Biochemist: The target is a lipocalin from Paracoccaceae: MKNLILSTFLLLTACTPAPQQVPTFRNKTAPITSIALFDATKFSGSWQVVASYQQQLCALDVALVKPDRLNWAEYKCAGSIDRMEALITGPGRFSPEAGLHKAQSHWVMWVDQSYRTAVIGTPGGEFGMILNRGHDIAADRMKAAREILAWNGYDLAALVLREHD

The starting minibinder is: MTVKEILERAKKFAEKEEAPKFTDYEKFREFIEVYKRANKGMTVLEIVLNYNQVVTEEELEKFLKEE

Co-folded model of the target and the binder:
């Protein structure tokens, strides 16, 4: 009986790892950057989520409505639409007032020169996505977007590609 | 725009914003390689200006001399 009690104690200790922490998909000691010369008018319009770490969001619609405010509409893959404002806190930096990552600073880590493909993340790494104007992203822009995520410390093995009809 | 003018703008932006600083030259080289491939036709100076990476004039000149 004493040996069973000791085994039970050891099993409980071994089976109770630290509680699940807030998930992160990037190495927070790695450098991170965001675009400094950003045009929120060009960023406005419809975006398809072609890859992401959070799988609930399928599309995003953005509209610059004030110098410091975007309308931010999240189109969930399940079919619901969440509409809110996002505060513009700096070039390429937004804080949605609701939604999946409420009040987290969203950084545009890259947008191509024609504003057709963008990579969005957070310094904490809780969120990340690749946006494209249409469902079909050019292979060279997808490769670039993945390299941008990797340099900014994101774990590419956890990135999920979105399938579109 | 000259190198000094570009770097002066980047310094002023970095003073206003909390931005990570490169801790070694190899990370800066990797940044330039990745972002240059992603931004076809951009020069190193345009990338530095567009992506707000803190770099000293000495570090940038070292990189440009090695090219």
């Amino acid at each position: 009986m004493k040996n069973l009690i000791l085994s039970t104690f050891l099993l409980l200790t071994a089976c109770t790892p630290a509680p699940q922490q807030v998930p992160t998909f990037r190495n927070k000691t790695a450098p991170i950057t965001s675009i400094a010369l950003f045009d929120a008018t060009k960023f406005s319009g419809s975006w398809q989520v072609v890859a992401s770490y959070q799988q609930q969001l399928c599309a995003l619609d953005v509209a610059l409505v004030k110098p410091d405010r975007l309308n931010w509409a999240e189109y969930k893959c399940a079919g619901s639409i969440d509409r809110m404002e996002a505060l513009i806190t700096g070039p390429g930096r937004f804080s949605p007032e609701a939604g999946l990552h409420k009040a987290q600073s969203h950084w545009v880590m890259w947008v191509d020169q024609s504003y057709r493909t963008a990579v969005i993340g957070t310094p904490g790494g809780e969120f990340g996505m690749i946006l494209n104007r249409g469902h079909d992203i050019a292979a060279d822009r997808m490769k670039a977007a993945r390299e941008i995520l990797a340099w900014n410390g994101y774990d590419l093995a956890a990135l999920v590609l979105r399938e579109h009809d | 725009m000259t190198v000094k003018e570009i770097l002066e703008r980047a310094k002023k932006f970095a003073e206003k914003e909390e931005a990570p600083k490169f801790t070694d030259y190899e990370k800066f080289r990797e940044f330039i390689e990745v972002y240059k491939r992603a931004n076809k036709g951009m020069t190193v100076l345009e990338i530095v200006l567009n992506y707000n990476q803190v770099v000293t004039e000495e570090e940038l000149e070292k990189f440009l001399k090695e090219e």

Every structure and change in binding discussed here is predicted, not measured.

Trial 1 is N52K. What happens?

Structural biologist: The binder's loop residue Asn52 rests against target Ala36. The calculation is indifferent to the swap. Lysine keeps that contact but brings its positive charge near target Arg93, with no evident cost. The starting design remains the parent, the running best on which each trial builds.

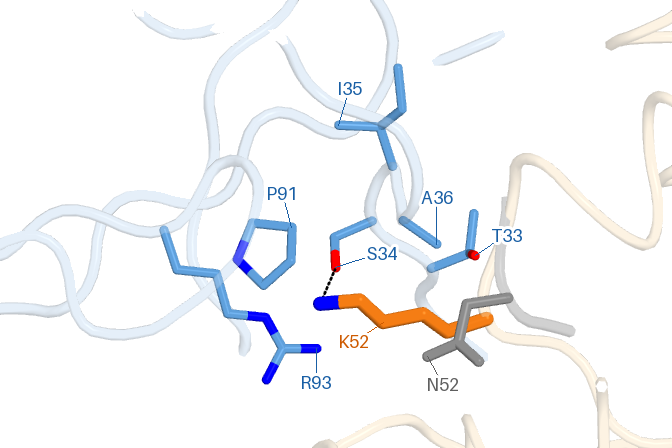
N52K near target Ala36 and Arg93, with the old side chain gray, the new one orange and target residues blue. Throughout, dashed lines are the polar contacts of just the one model drawn; only those that persist from model to model count as bonds in the text.

Biochemist: And Y35R, in the binder's second helix?

Structural biologist: Tyr35 lies against target Thr33, Trp110 and Ile148, and hydrogen bonds to Asn152 and the Met109 backbone. The mutation is disfavored by the calculation. Arginine bonds to target Thr33 and touches Ile148 and Trp151, but loses both original hydrogen bonds. A flexible, charged chain probably cannot replace a ring that fills a hydrophobic site while positioning a hydroxyl.

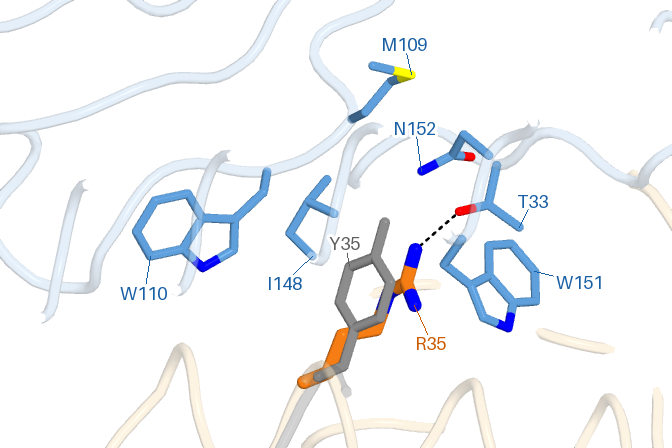
Y35R among target Thr33, Met109, Trp110, Ile148 and Asn152.

Biochemist: Trial 3 adds a hydroxyl with F13Y.

Structural biologist: Phe13, in the binder's first helix, contacts target Ala36. The variant is about level by the score. Tyrosine instead meets target Pro91 and hydrogen bonds to Arg93, apparently an even trade, so the parent stays.

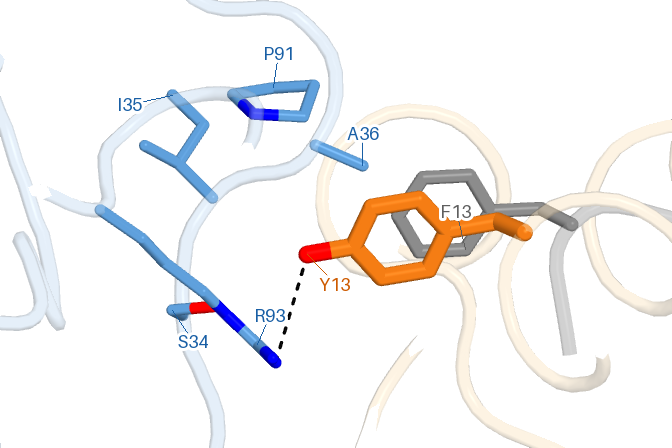
F13Y beside target Ala36, Pro91 and Arg93.

Biochemist: What does M42Y do?

Structural biologist: Met42, in a binder loop, leans on target Gln113. The calculation has no real preference here. Tyrosine leans on the same glutamine, suggesting that either large side chain serves. Elsewhere, binder Tyr51 gains packing against target Thr33, while binder Lys27 leaves target Pro31.

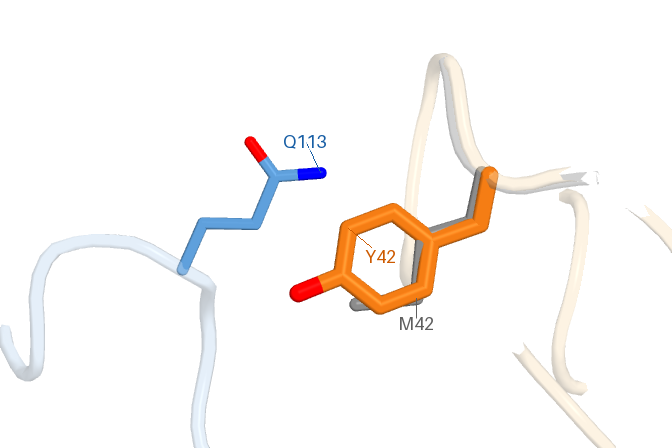
M42Y next to target Gln113.

Biochemist: How about E30F?

Structural biologist: Glu30, in the binder's second helix, only grazes target Trp151. The mutation is strongly disfavored by the calculation. The binder can no longer be placed reliably on the target, and so slight an original contact does not explain why.

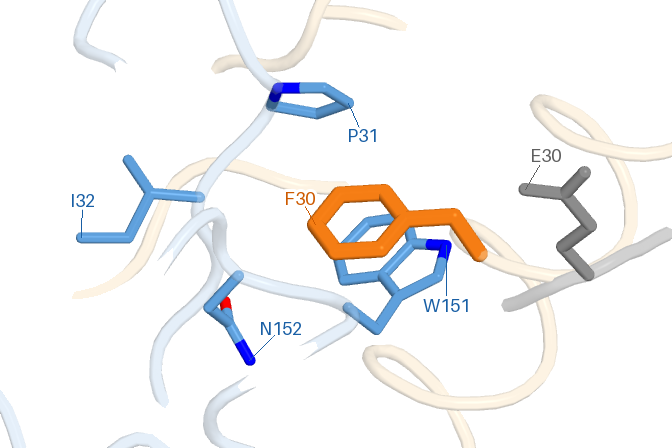
E30F overlaid on the parent's pose, near target Pro31 and Trp151.

Biochemist: Trial 6 combines E17L, E18N and A38P.

Structural biologist: In a binder loop, Glu17 forms a salt bridge with target Arg93, which Glu18 just brushes. Binder Ala38, in helix 2, nestles against target Trp110 and Ile148. This variant is far inferior by the score, and its placement is uncertain. Proline may distort the helix, but the three effects cannot be separated.

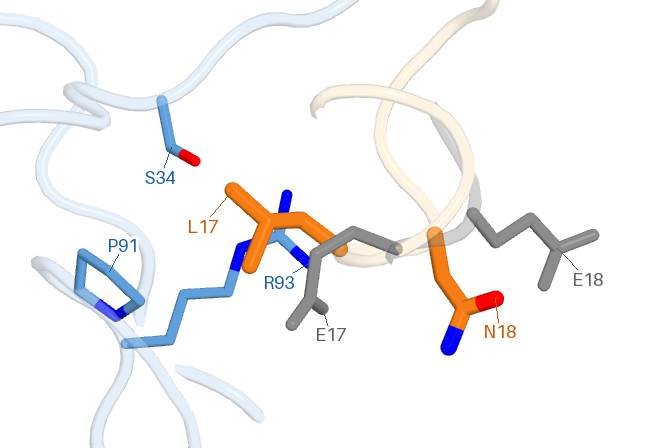
E17L and E18N overlaid on the parent's pose, near target Pro91 and Arg93.

Biochemist: What about F31R, R37L and Y51G together?

Structural biologist: Binder Phe31 touches target Trp151, and binder Arg37 pairs with target Glu147. Tyr51, in the binder's third helix, covers target Ser34, Ile35 and Trp110, with a backbone hydrogen bond to Thr33. The calculation heavily disfavors the set and yields no trustworthy complex. Removing two aromatic rings plausibly strips away hydrophobic packing, though no single mutation can be blamed.

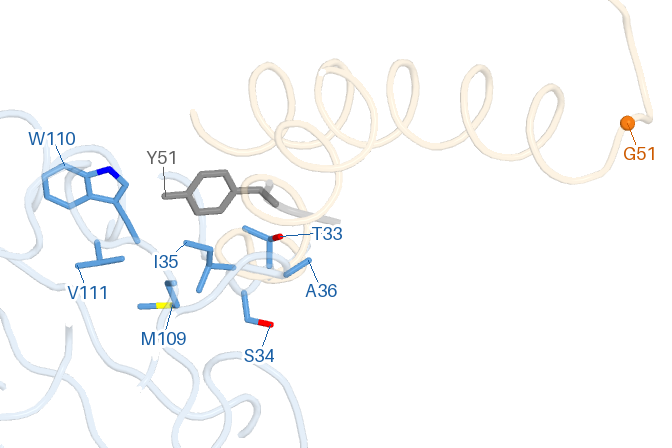
Y51G overlaid on the parent's pose, near target Ser34, Ile35 and Trp110.

Biochemist: Trial 8 is A38S.

Structural biologist: The alanine's methyl group sits against target Trp110 and Ile148. Serine is inferior by the score. It keeps both neighbors, but binder Val34 loses contact with target Ile148. A hydroxyl is probably a poor match for this nonpolar spot.

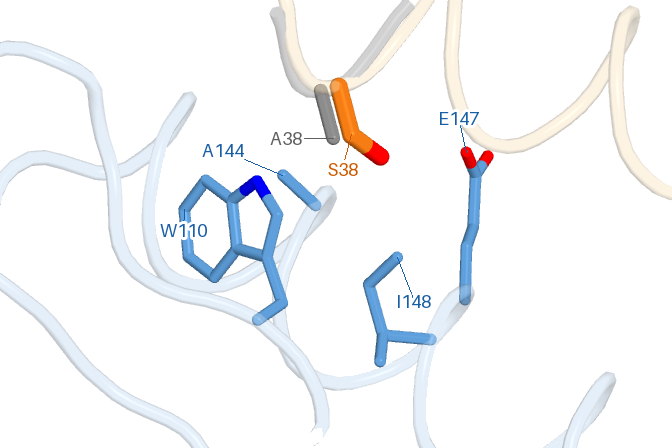
A38S facing target Trp110 and Ile148.

Biochemist: And E17F?

Structural biologist: That removes the salt bridge between binder Glu17 and target Arg93. The mutation is favored by the calculation, and this variant becomes the parent. The new ring lies over target Gly90 and Pro91, while binder Glu18 gains a backbone hydrogen bond to target Arg93. Glycine leaves the backbone accessible and proline offers a nonpolar ring, which likely suits an aromatic face.

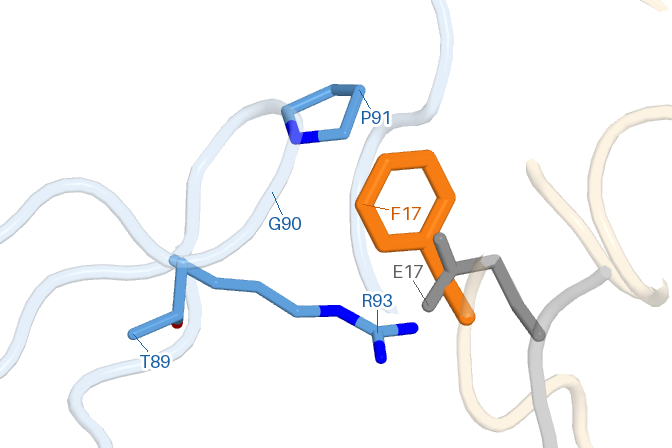
E17F beside target Gly90, Pro91 and Arg93.

Biochemist: Trial 10 brings F31D, Y35H and Y51E.

Structural biologist: Binder Phe31 meets target Trp151, binder Tyr51 covers target Ser34, Ile35 and Trp110, and binder Tyr35 holds its hydrogen-bonded site by target Trp110 and Ile148. By the score the variant is far inferior, and no dependable arrangement emerges. Putting two carboxylates and a smaller ring against a largely hydrophobic surface is probably costly, although their shares are unknown.

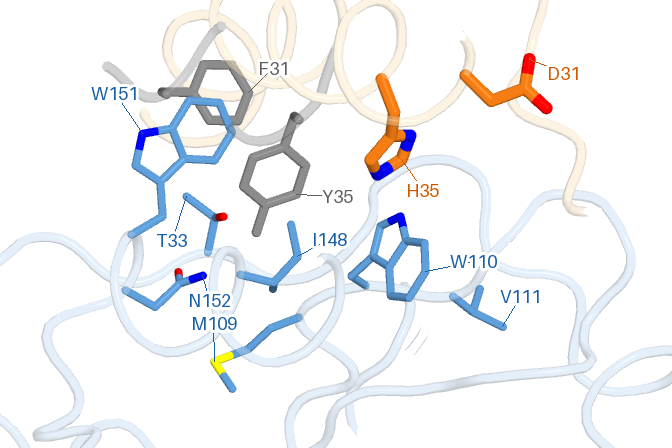
Y35H and F31D near target Trp110, Ile148 and Trp151.

Biochemist: What comes of reversing a charge with R9E?

Structural biologist: Arg9, in the binder's first helix, makes only glancing contact with target Leu37. The result is essentially a tie. Glutamate finds no lasting partner, so charge seems to matter little at this edge.

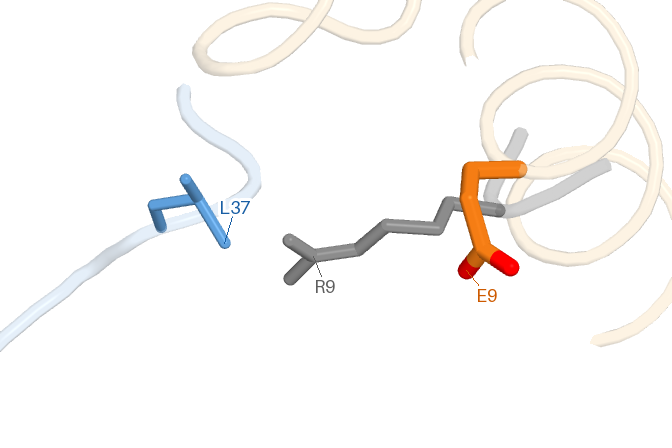
R9E near target Leu37.

Biochemist: Next are K27Q, K40G and N52D.

Structural biologist: In this parent, binder Lys27 touches target Pro31 and Trp151, with a backbone hydrogen bond to the latter. Binder Lys40 has a backbone hydrogen bond to target Gln113, and binder Asn52 touches target Ala36. The set is neither favored nor disfavored, and is not kept.

Binder Gln27 retains the packing without the bond, and Gly40 hardly reaches the target. Binder Asp52 hydrogen bonds to target Thr33 and Ser34 and forms a salt bridge with Arg93. Binder Asn39 gains a backbone bond to target Gln113, but binder Val34 and Tyr51 lose target Ile148 and Trp110, respectively. The gains may simply offset the losses.

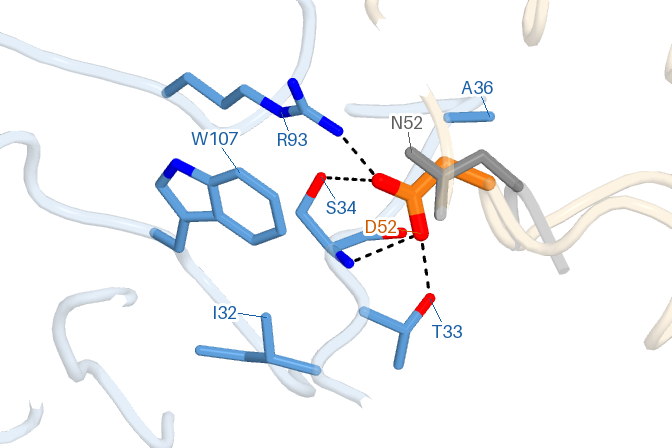
N52D among target Thr33, Ser34 and Arg93.

Biochemist: Trial 13 is A38M. How does a longer side chain fare?

Structural biologist: Binder Ala38 still abuts target Trp110 and Ile148. The calculation disfavors methionine. It keeps both contacts and reaches target Ala144, but its neighbors rearrange. Binder Val34 loses target Glu147 and Ile148, and binder Tyr35 swaps packing for a hydrogen bond at target Thr33. Binder Glu30 and Phe31 pick up target Trp151 and Thr33, respectively. Taken with serine, this suggests that the position needs something both small and nonpolar.

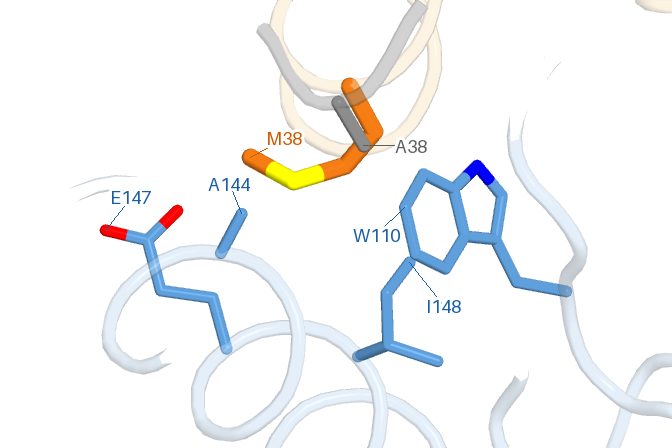
A38M facing target Trp110, Ala144 and Ile148.

Biochemist: And R37S, one position earlier?

Structural biologist: Binder Arg37 makes the salt bridge to target Glu147. The score scarcely distinguishes variant from parent, so arginine stays. Serine makes no persistent contact. The ion pair probably adds little, as is common where water competes for the charges.

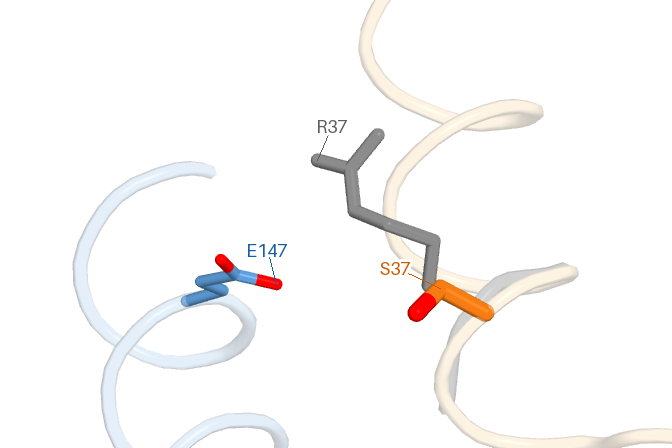
R37S opposite target Glu147.

Biochemist: Trial 15 groups I6V, P20V and F63M.

Structural biologist: The binder's Ile6 and Phe63, in helices 1 and 4, have no regular target contact, while its loop residue Pro20 touches target Ile32 and Trp107. The combination is superior by the score and becomes the parent. Binder Val20 lies against target Ile32 and Thr33, and the other two stay off the interface. Valine may let the loop settle differently, but changes within the binder's fold could equally be responsible.

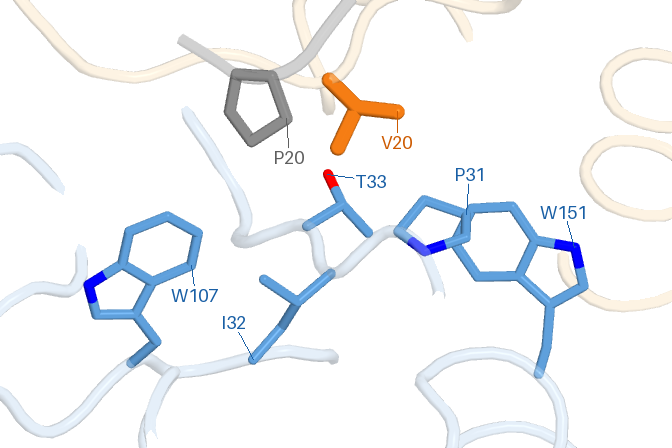
P20V near target Ile32, Thr33 and Trp107.

Biochemist: What about Q53P?

Structural biologist: Gln53, in a binder loop, by now only skims target Thr33. The calculation favors proline, which is carried forward. It has no stable target contact itself. Binder Tyr35 gains target Trp151, while binder Leu49 and Tyr51 lose target Leu37 and Trp110, respectively. Proline might stiffen the loop in a useful shape, but the contacts alone do not explain the result.

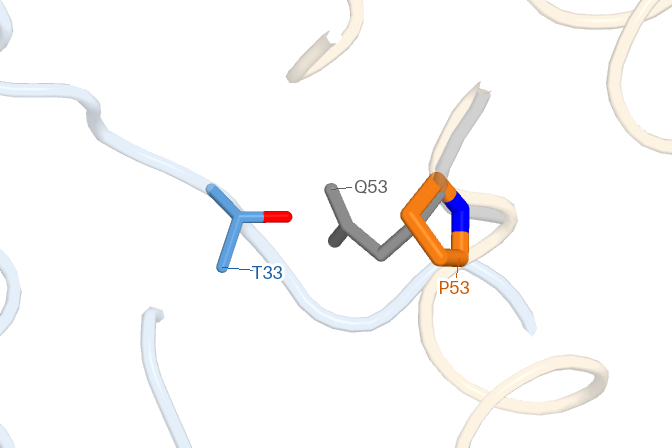
Q53P near target Thr33.

Biochemist: Trial 17 is F17Y.

Structural biologist: Binder Phe17 covers target Gly90 and Pro91. The two rings are comparable by the score, and phenylalanine stays. Tyrosine covers the same pair, suggesting that the ring matters and the hydroxyl adds little.

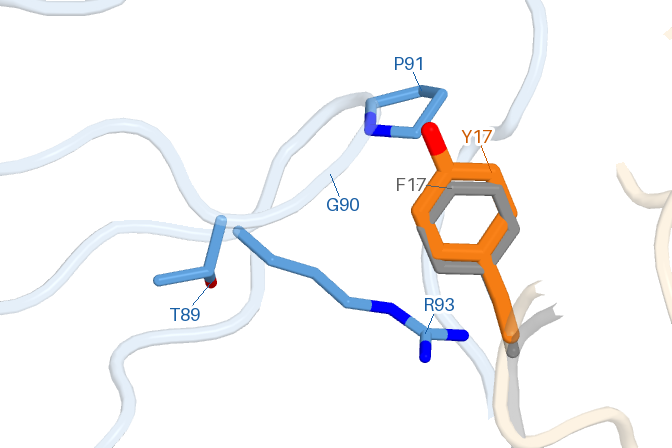
F17Y beside target Gly90 and Pro91.

Biochemist: And F13Y, F17Y and K40P in combination?

Structural biologist: Binder Phe13 now touches target Ala36 and Pro91, and binder Phe17 lies over target Gly90 and Pro91. Binder Lys40 has its backbone bond to target Gln113 and a salt bridge with Asp140. The calculation rates the variant about equal, so the parent stands. Binder Tyr13 trades target Pro91 for a hydrogen bond to Arg93, binder Tyr17 keeps both contacts, and binder Pro40 retains only the backbone bond. That salt bridge looks dispensable, although the new hydrogen bond could be compensating.

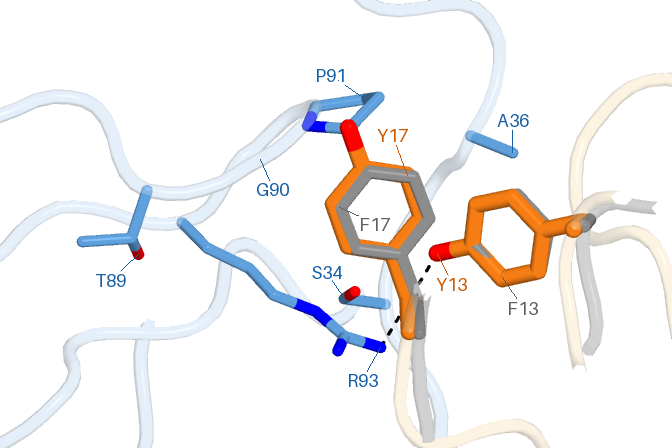
F17Y and F13Y near target Ala36, Gly90, Pro91 and Arg93.

Biochemist: Which design ranks highest overall?

Structural biologist: The one carrying I6V, E17F, P20V, Q53P and F63M. It is far superior to the start by the score, and its interface is predicted with confidence. Its sequence is: MTVKEVLERAKKFAEKFEAVKFTDYEKFREFIEVYKRANKGMTVLEIVLNYNPVVTEEELEKMLKEE

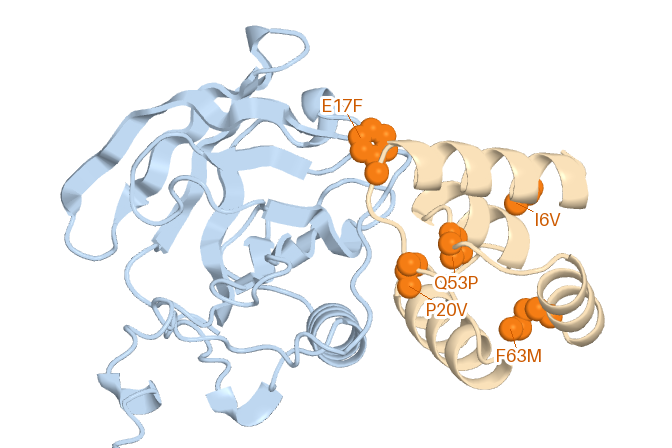
The whole final complex, with the target pale blue, the binder pale orange and side chains that differ from the start as orange spheres.

Biochemist: So what does this target want from a binder?

Structural biologist: The predictions favor a hydrophobic helix face against target Trp110, Ile148 and Trp151. On the binder, that means tyrosine at 35, for packing and hydrogen bonds, and a small nonpolar alanine at 38, with Val34 alongside. Binder Phe31 and Tyr51 also appear to carry the interface, though they change only in groups. An aromatic ring at binder position 17 is favored over target Gly90 and Pro91, as is proline at binder position 53. Valine at 20 has support only together with its two companion mutations.

Binder positions 9, 13, 37, 42 and 52 tolerate the substitutions tried, and extra polar contacts bring no clear predicted gain in binding. The predictions argue against arginine at 35, polarity or bulk at 38, phenylalanine at 30, and replacing several interface aromatics at once.